# Shaping a minibinder against a bacterial protein domain

The surface this binder covers is a patch of β-strands and neighbouring loops, where exposed backbone and hydrophobic side chains lie among several arginines. It belongs to a bacterial gamma-butyrobetaine hydroxylase-like N-terminal domain-containing protein.

The target: MEDQGRVTPAEIRQVDEQTFGITWQDGHKSKYPCDLLRLSCPCAACVDELTGKRQVTPDAIPKDIHPLRIQSVGRYGIQIRWSDQHSTGIYTFDFLRELCLCTVCKGGEKCQN

The 87-residue starting binder: RLKRRYRKKEPPPVVFKDEDGYWKMVQAYELGAYRDDDGNYYNVYAAEDGDQYIIAFINAENDNDYVLRFDDEDEMDERVDSIEFLN

Predicted starting complex, target first:
């Protein structure tokens, strides 16, 4: 099943103090700066439900932001408690695959709101 | 591959902090709940991590997670048998 391997992790690990990595079952490898993940949190406190606008700016996010705790959510995602105490976002694996900035997935394109 | 005794229903993957202080996720199988002598409560899991077998003690309420590592599955089995799981 080609599309299942694209959004099913084979390995997830923090690569360094500020970088989170996923190796997917299709063999692709994604790396995510922690500040990008924090900025991209999809929860209702970070994204206005009525307008879809991001409520958090890059300037509000500490440069040394890092995960304090990570927990699986069912078989489809993770929840991250951040060092700024933000913990309400659930990052699904398909959301994480769409967020990948590598040249194959995005050609370096950043997320748009 | 973990023995049949460990592979029950498809549990969610387990995330823990590795020896290097970084977070890692593995496929794991729930063994039960355990309370240590200090009163800490853990959900306990068996997993494979590379060439090793692990027992992960996961406390959802704080950062007291820890992992026991074994090169031999029979050694892990003996340690699992010694754990007094809660009902």
């Amino acid at each position: 099943m080609e599309d299942q391997g694209r959004v099913t992790p084979a390995e997830i690990r923090q690569v360094d103090e500020q970088t989170f990595g996923i190796t997917w079952q299709d063999g692709h490898k994604s790396k995510y700066p922690c500040d990008l993940l924090r900025l991209s949190c999809p929860c209702a406190a970070c994204v206005d439900e009525l307008t879809g606008k991001r409520q958090v700016t890059p300037d509000a996010i500490p440069k040394d932001i890092h995960p304090l705790r990570i927990q699986s959510v069912g078989r489809y995602g993770i929840q991250i408690r951040w060092s700024d105490q933000h913990s309400t976002g659930i990052y699904t694996f398909d959301f994480l695959r769409e967020l990948c900035l590598c040249t194959v997935c995005k050609g370096g394109e950043k997320c748009q709101n | 591959r973990l023995k049949r005794r460990y592979r029950k229903k498809e549990p969610p993957p387990v995330v823990f902090k590795d020896e290097d202080g970084y977070w890692k996720m593995v496929q794991a199988y729930e063994l039960g709940a355990y309370r240590d002598d200090d009163g800490n409560y853990y959900n306990v899991y068996a997993a494979e991590d590379g060439d090793q077998y692990i027992i992960a003690f996961i406390n959802a309420e704080n950062d007291n997670d820890y992992v026991l590592r074994f090169d031999d599955e029979d050694e892990m089995d003996e340690r699992v048998d010694s754990i007094e799981f809660l009902n």

All structures here are predicted, and every verdict on binding is computed from them rather than measured. Each design mutates the best design so far and is compared with it.

## 1. Trp23 to Glu

Should Trp23 to Glu be carried forward? No, it is predicted to undermine binding.

Trp23, in the binder's second strand, hydrogen-bonds backbone to backbone with target Gln14 and rests against target Pro67, Leu68, Arg69 and Ile70. With Glu, no reliable complex emerges. A smaller, charged side chain probably cannot cover this largely nonpolar patch.

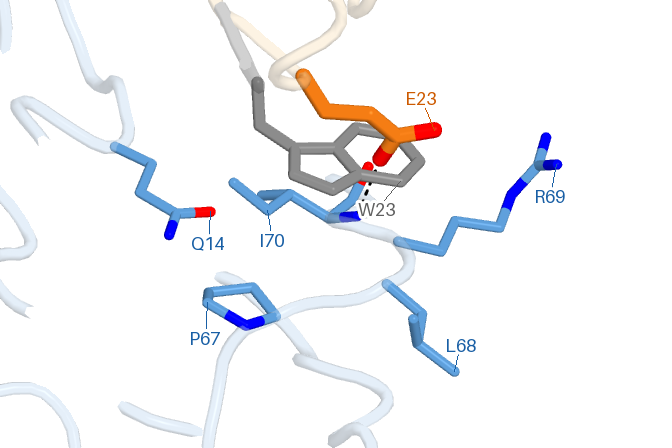
Trp23 to Glu beside target Gln14 and Pro67 to Ile70, with the old side chain gray, the new one orange and target residues blue. Here and below, any dashes link polar atoms that lie close in one sampled model; the text counts only contacts that most of the models share.

## 2. Pro12 to Gln

Would Pro12 to Gln hurt the binder's grip? No, the model expects an improvement, making this the best design so far.

In the first strand, Pro12 only grazes target Arg75, whereas Gln lies against it. Binder Pro11 also gains a backbone hydrogen bond to that arginine, and binder Lys24 a salt bridge to target Glu11, though binder Met25 leaves target Phe93. Removing proline's rigid ring may let this stretch settle closer.

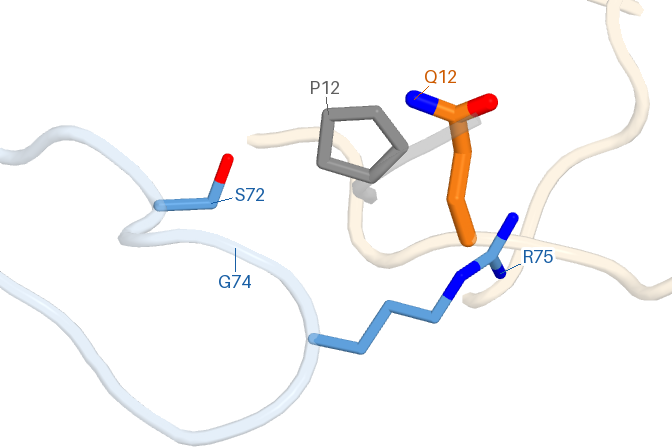
Pro12 to Gln near target Ser72, Gly74 and Arg75.

## 3. Glu10 to Ile

After Glu10 to Ile, how well does the binder bind? About as well as before, by prediction, so Glu stays.

This loop residue goes from brushing target Arg75 to making a backbone hydrogen bond with it, while binder Lys24 loses its salt bridge. The two changes may cancel.

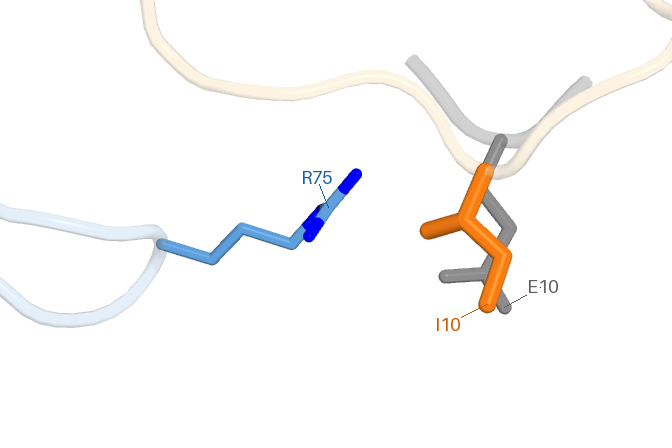
Glu10 to Ile beside target Arg75.

## 4. Gln27 to Asp, Asp63 to Lys

How does combining Gln27 to Asp with Asp63 to Lys compare with the best design so far? Its predicted affinity falls short, and both mutations are dropped.

Gln27, in the second strand, hydrogen-bonds to the backbone of target Pro9, and loop residue Asp63 forms a salt bridge with target Arg69. The mutant has no dependable placement. Asp's side chain cannot donate that hydrogen bond and Lys could repel the arginine, so either may be responsible.

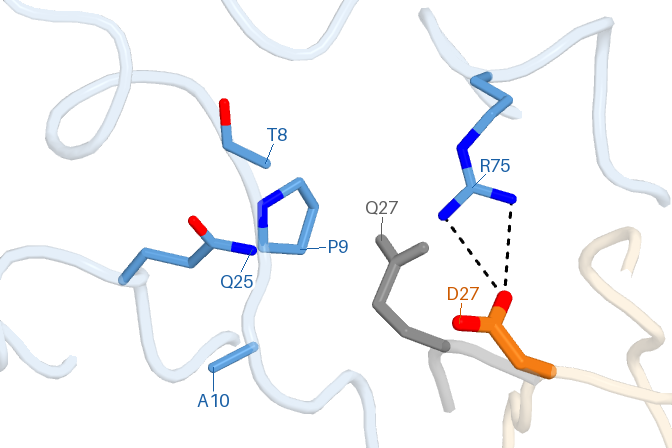
Gln27 to Asp near target Pro9, Ala10 and Gln25.

## 5. Trp23 to Val

Should Trp23 to Val go ahead? No, computed binding is far weaker.

The model again cannot place the binder with confidence. Val is hydrophobic and suits strands, but is probably too small to span target Pro67 to Ile70 as the tryptophan ring does.

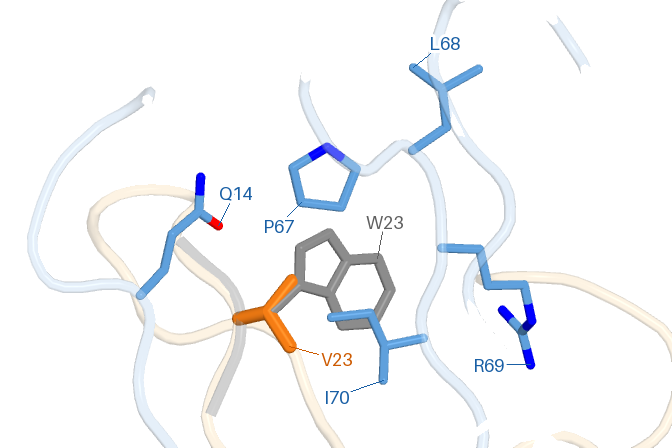
Trp23 to Val facing target Gln14 and Pro67 to Ile70.

## 6. Glu10 to Val, Pro11 to Ala, Met25 to Phe

Would Glu10 to Val, Pro11 to Ala and Met25 to Phe together loosen the grip? Yes, severely in the prediction, so none is kept.

Glu10 and Pro11 lie in the loop by target Arg75. Met25, in the second strand, pairs its backbone with target Ile12 and nestles against target Pro9, Glu11 and Ile12. No convincing complex remains. Rigid Phe may crowd that space, or Ala may slacken the loop, but the effects cannot be separated.

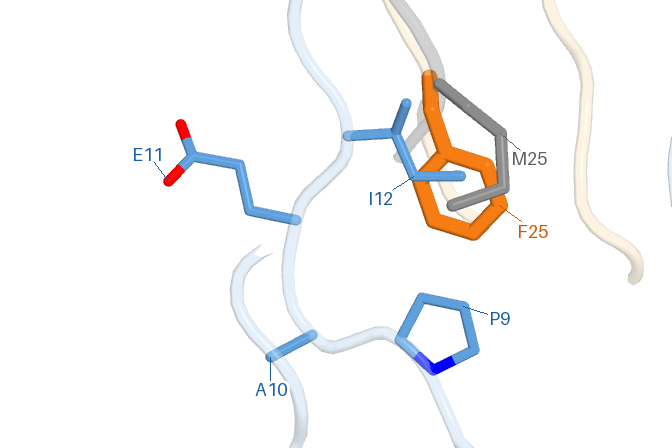
Met25 to Phe beside target Pro9 to Ile12.

## 7. Lys24 to His

After Lys24 to His, how does binding fare? It is expected to stay much the same, and Lys remains.

This second-strand position trades a salt bridge with target Glu11 for a hydrogen bond to target Arg13, which also gains a salt bridge with binder Asp49. One set of polar contacts apparently substitutes for another.

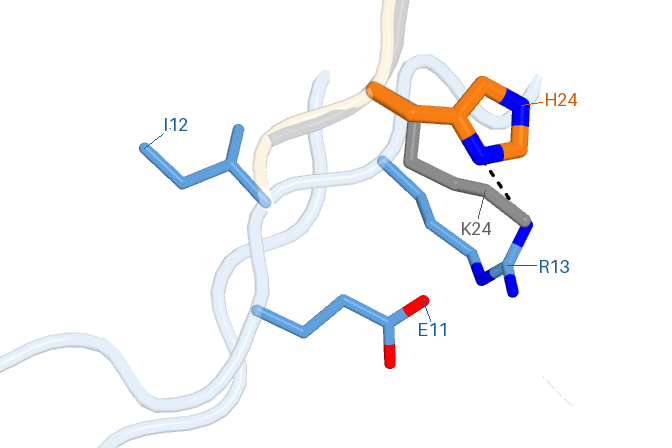
Lys24 to His near target Glu11, Ile12 and Arg13.

## 8. Trp23 to Phe, Asp63 to Asn

Where does pairing Trp23 to Phe with Asp63 to Asn leave affinity? In the model it closely matches the best design so far, which stays in place.

Phe keeps the backbone bonds to target Gln14 and covers target Pro67 to Ile70, suggesting that an aromatic ring supplies what Glu and Val lack. Asn63 replaces a salt bridge to target Arg69 with a hydrogen bond, and binder Asp65 loses its own bridge to that arginine.

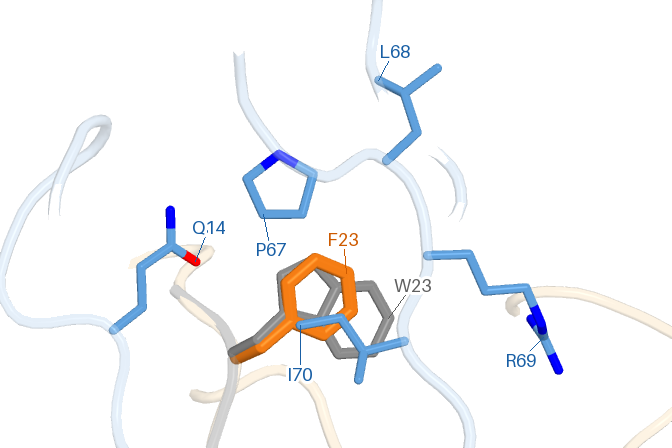
Trp23 to Phe against target Gln14 and Pro67 to Ile70.

## 9. Tyr22 to Pro

Is Tyr22 to Pro worth keeping? No, it is predicted to weaken binding.

Tyr22 lies against target Gln14, Asp16 and Glu17, while Pro touches target Arg13 instead. Next door, binder Trp23 loses its backbone bonds to Gln14. Proline, with its constrained backbone and missing amide hydrogen, probably distorts the strand pairing.

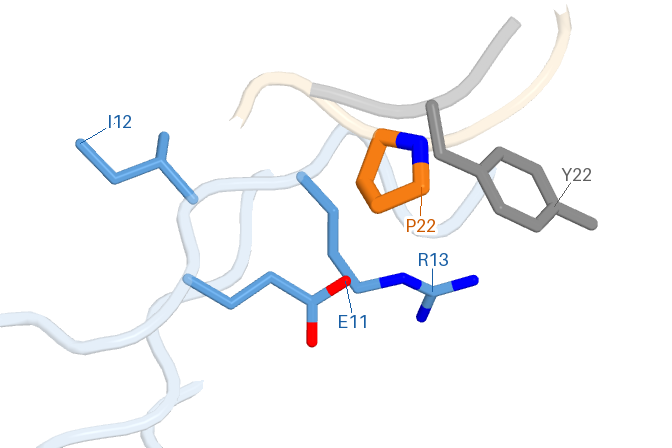
Tyr22 to Pro near target Glu11 to Arg13, with the old binder laid onto the new pose.

## 10. Tyr22 to Arg, Asn62 to Lys

Would Tyr22 to Arg with Asn62 to Lys harm the grip? No, the pair improves modelled binding and becomes the best design so far.

Arg22 stays against target Gln14 and adds a hydrogen bond to the backbone of target Val15. Its charge may also suit target Asp16 and Glu17 nearby. Loop position 62 only skims target Arg69 before and after. The contacts point toward Arg22, but neither mutation is tested alone.

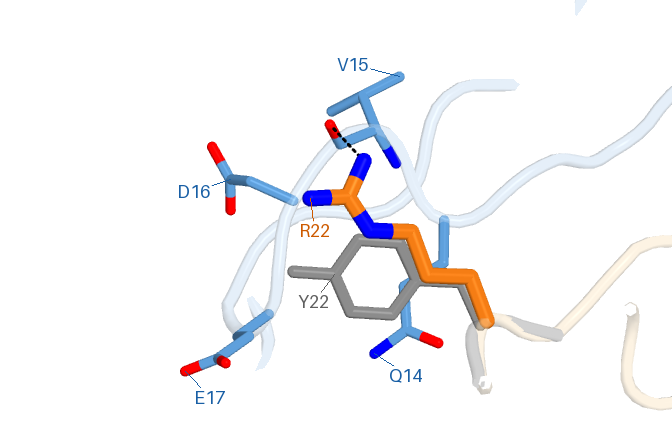
Tyr22 to Arg alongside target Gln14 to Glu17.

## 11. Met25 to Asp

After Met25 to Asp, how well does the binder hold? Far less well, according to the prediction, so Met stays.

The model finds no trustworthy bound arrangement. Asp puts a short, charged group where Met covers target Pro9 and Ile12, probably sacrificing hydrophobic contact and perhaps repelling target Glu11.

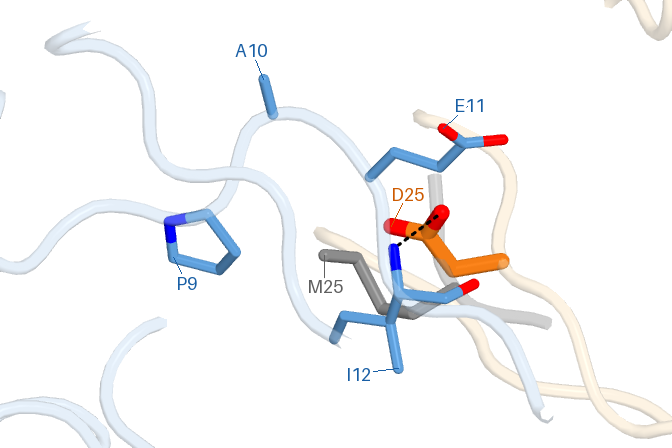
Met25 to Asp beside target Pro9 to Ile12.

## 12. Tyr53 to Phe

How does Tyr53 to Phe compare with the best design so far? Computed affinity is about level, and Tyr is retained.

Neither residue, in the binder's fourth strand, makes lasting contact with the target, which probably explains why the hydroxyl is dispensable.

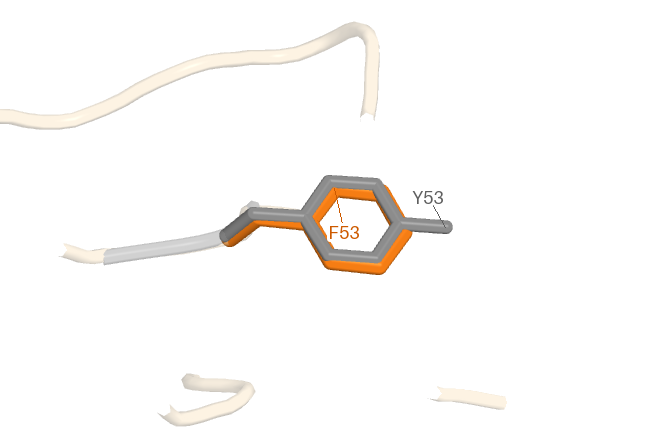
Tyr53 to Phe, with no target residue close enough to draw.

## 13. Gln27 to Trp

Should Gln27 to Trp be adopted? Yes, it boosts predicted binding and is now the best design so far.

Trp keeps the hydrogen bond to the backbone of target Pro9 and adds contact with target Ala10 and Phe93. Binder Met25 shifts from target Pro9 and Glu11 to Phe93, while binder Gln12 slips off target Arg75. The large ring probably helps by burying nonpolar surface while still offering a hydrogen-bond donor.

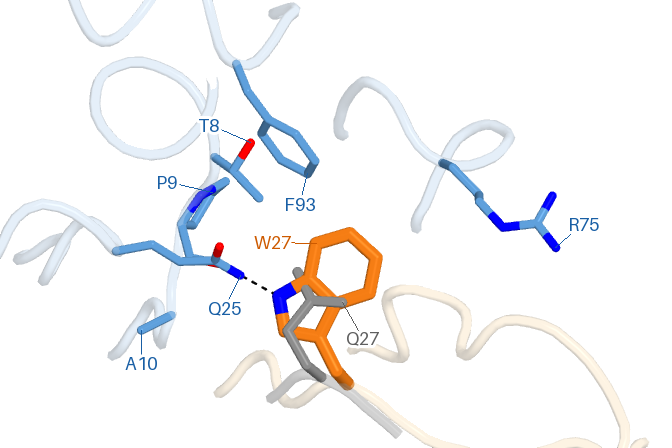
Gln27 to Trp near target Pro9, Ala10 and Phe93.

## 14. Lys9 to Leu, Asp20 to Asn, Ala60 to Pro

Would Lys9 to Leu, Asp20 to Asn and Ala60 to Pro together cost any grip? No, the model expects tighter binding, and this becomes the best design so far.

All three sit in loops. Positions 9 and 20 have no consistent target contact before or after. Ala60 grazes target Arg69 and Gln71, and Pro only Gln71. Binder Lys24 gains contact with target Glu11, but these small shifts neither explain the gain nor single out a mutation.

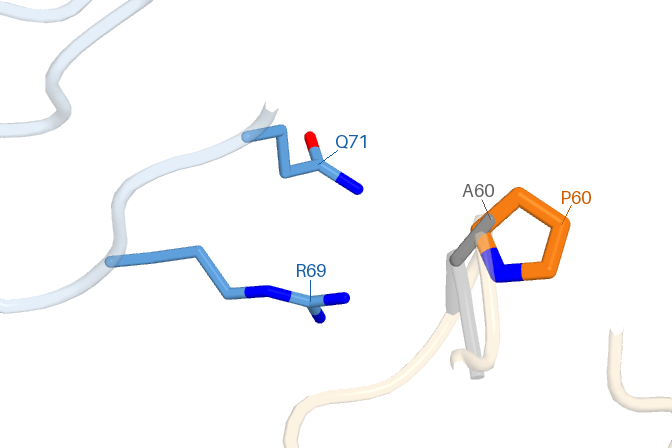
Ala60 to Pro near target Arg69 and Gln71.

## 15. Glu10 to Ile

After Glu10 to Ile in this newer background, how does the binder do? Predicted binding is again about unchanged, so Glu stays.

Ile now leans on target Arg75, which Glu only brushes, but that extra contact seems to add little.

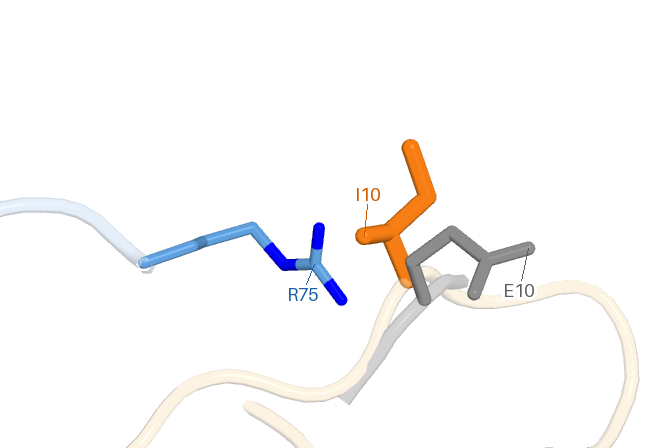
Glu10 to Ile next to target Arg75.

## 16. Gln52 to Asp

How does Gln52 to Asp measure up? It roughly matches the best design so far in modelled affinity and is not kept.

Neither side chain at this fourth-strand position engages the target consistently, so the added charge probably goes unfelt.

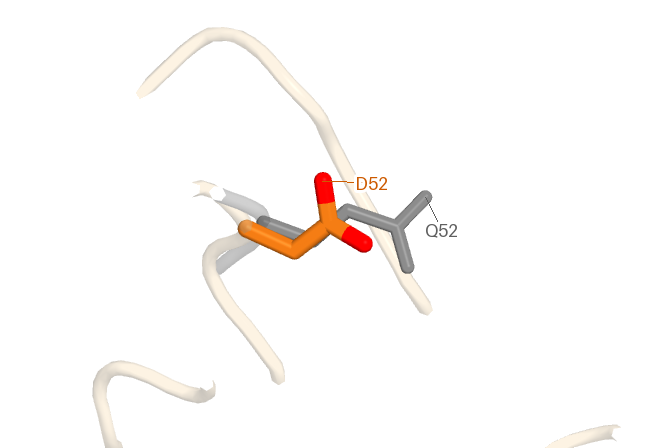
Gln52 to Asp, with no target residue near enough to show.

## What this target wants

Design 14 is the best overall, with a confidently modelled interface and far better predicted binding than the start. It carries Lys9 to Leu, Pro12 to Gln, Asp20 to Asn, Tyr22 to Arg, Gln27 to Trp, Ala60 to Pro and Asn62 to Lys.

Its sequence: RLKRRYRKLEPQPVVFKDENGRWKMVWAYELGAYRDDDGNYYNVYAAEDGDQYIIAFINPEKDNDYVLRFDDEDEMDERVDSIEFLN

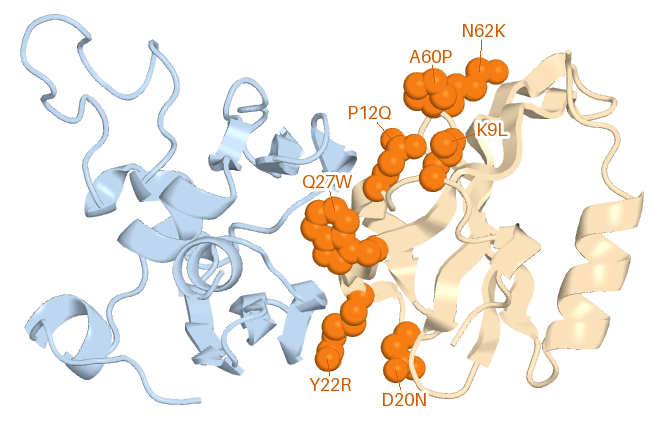
The final complex, with the target pale blue, the binder pale orange and side chains that differ from the start as orange spheres.

The predictions favor a binder whose second strand pairs with the backbone of target Ile12 and Gln14. Along that strand they favor an aromatic ring at 23 over target Pro67 to Ile70, hydrophobic Met at 25 against target Ile12, and Trp at 27 reaching target Ala10 and Phe93. Arg at 22 also fits, though it arrives with another mutation.

The first strand adds Pro13 and Val15 along target Ile70 to Arg75, with Gln preferred over Pro at binder position 12. Binder Asp63 and Asp65 complement target Arg69, and Asn appears tolerable at 63. Binder positions 10, 24, 52 and 53 accept the single mutations tried.

The predictions argue against Pro at 22, small or acidic side chains at 23, and Asp at 25. Asp27 with Lys63 and the trio of Val10, Ala11 and Phe25 are also disfavored, though only as combinations.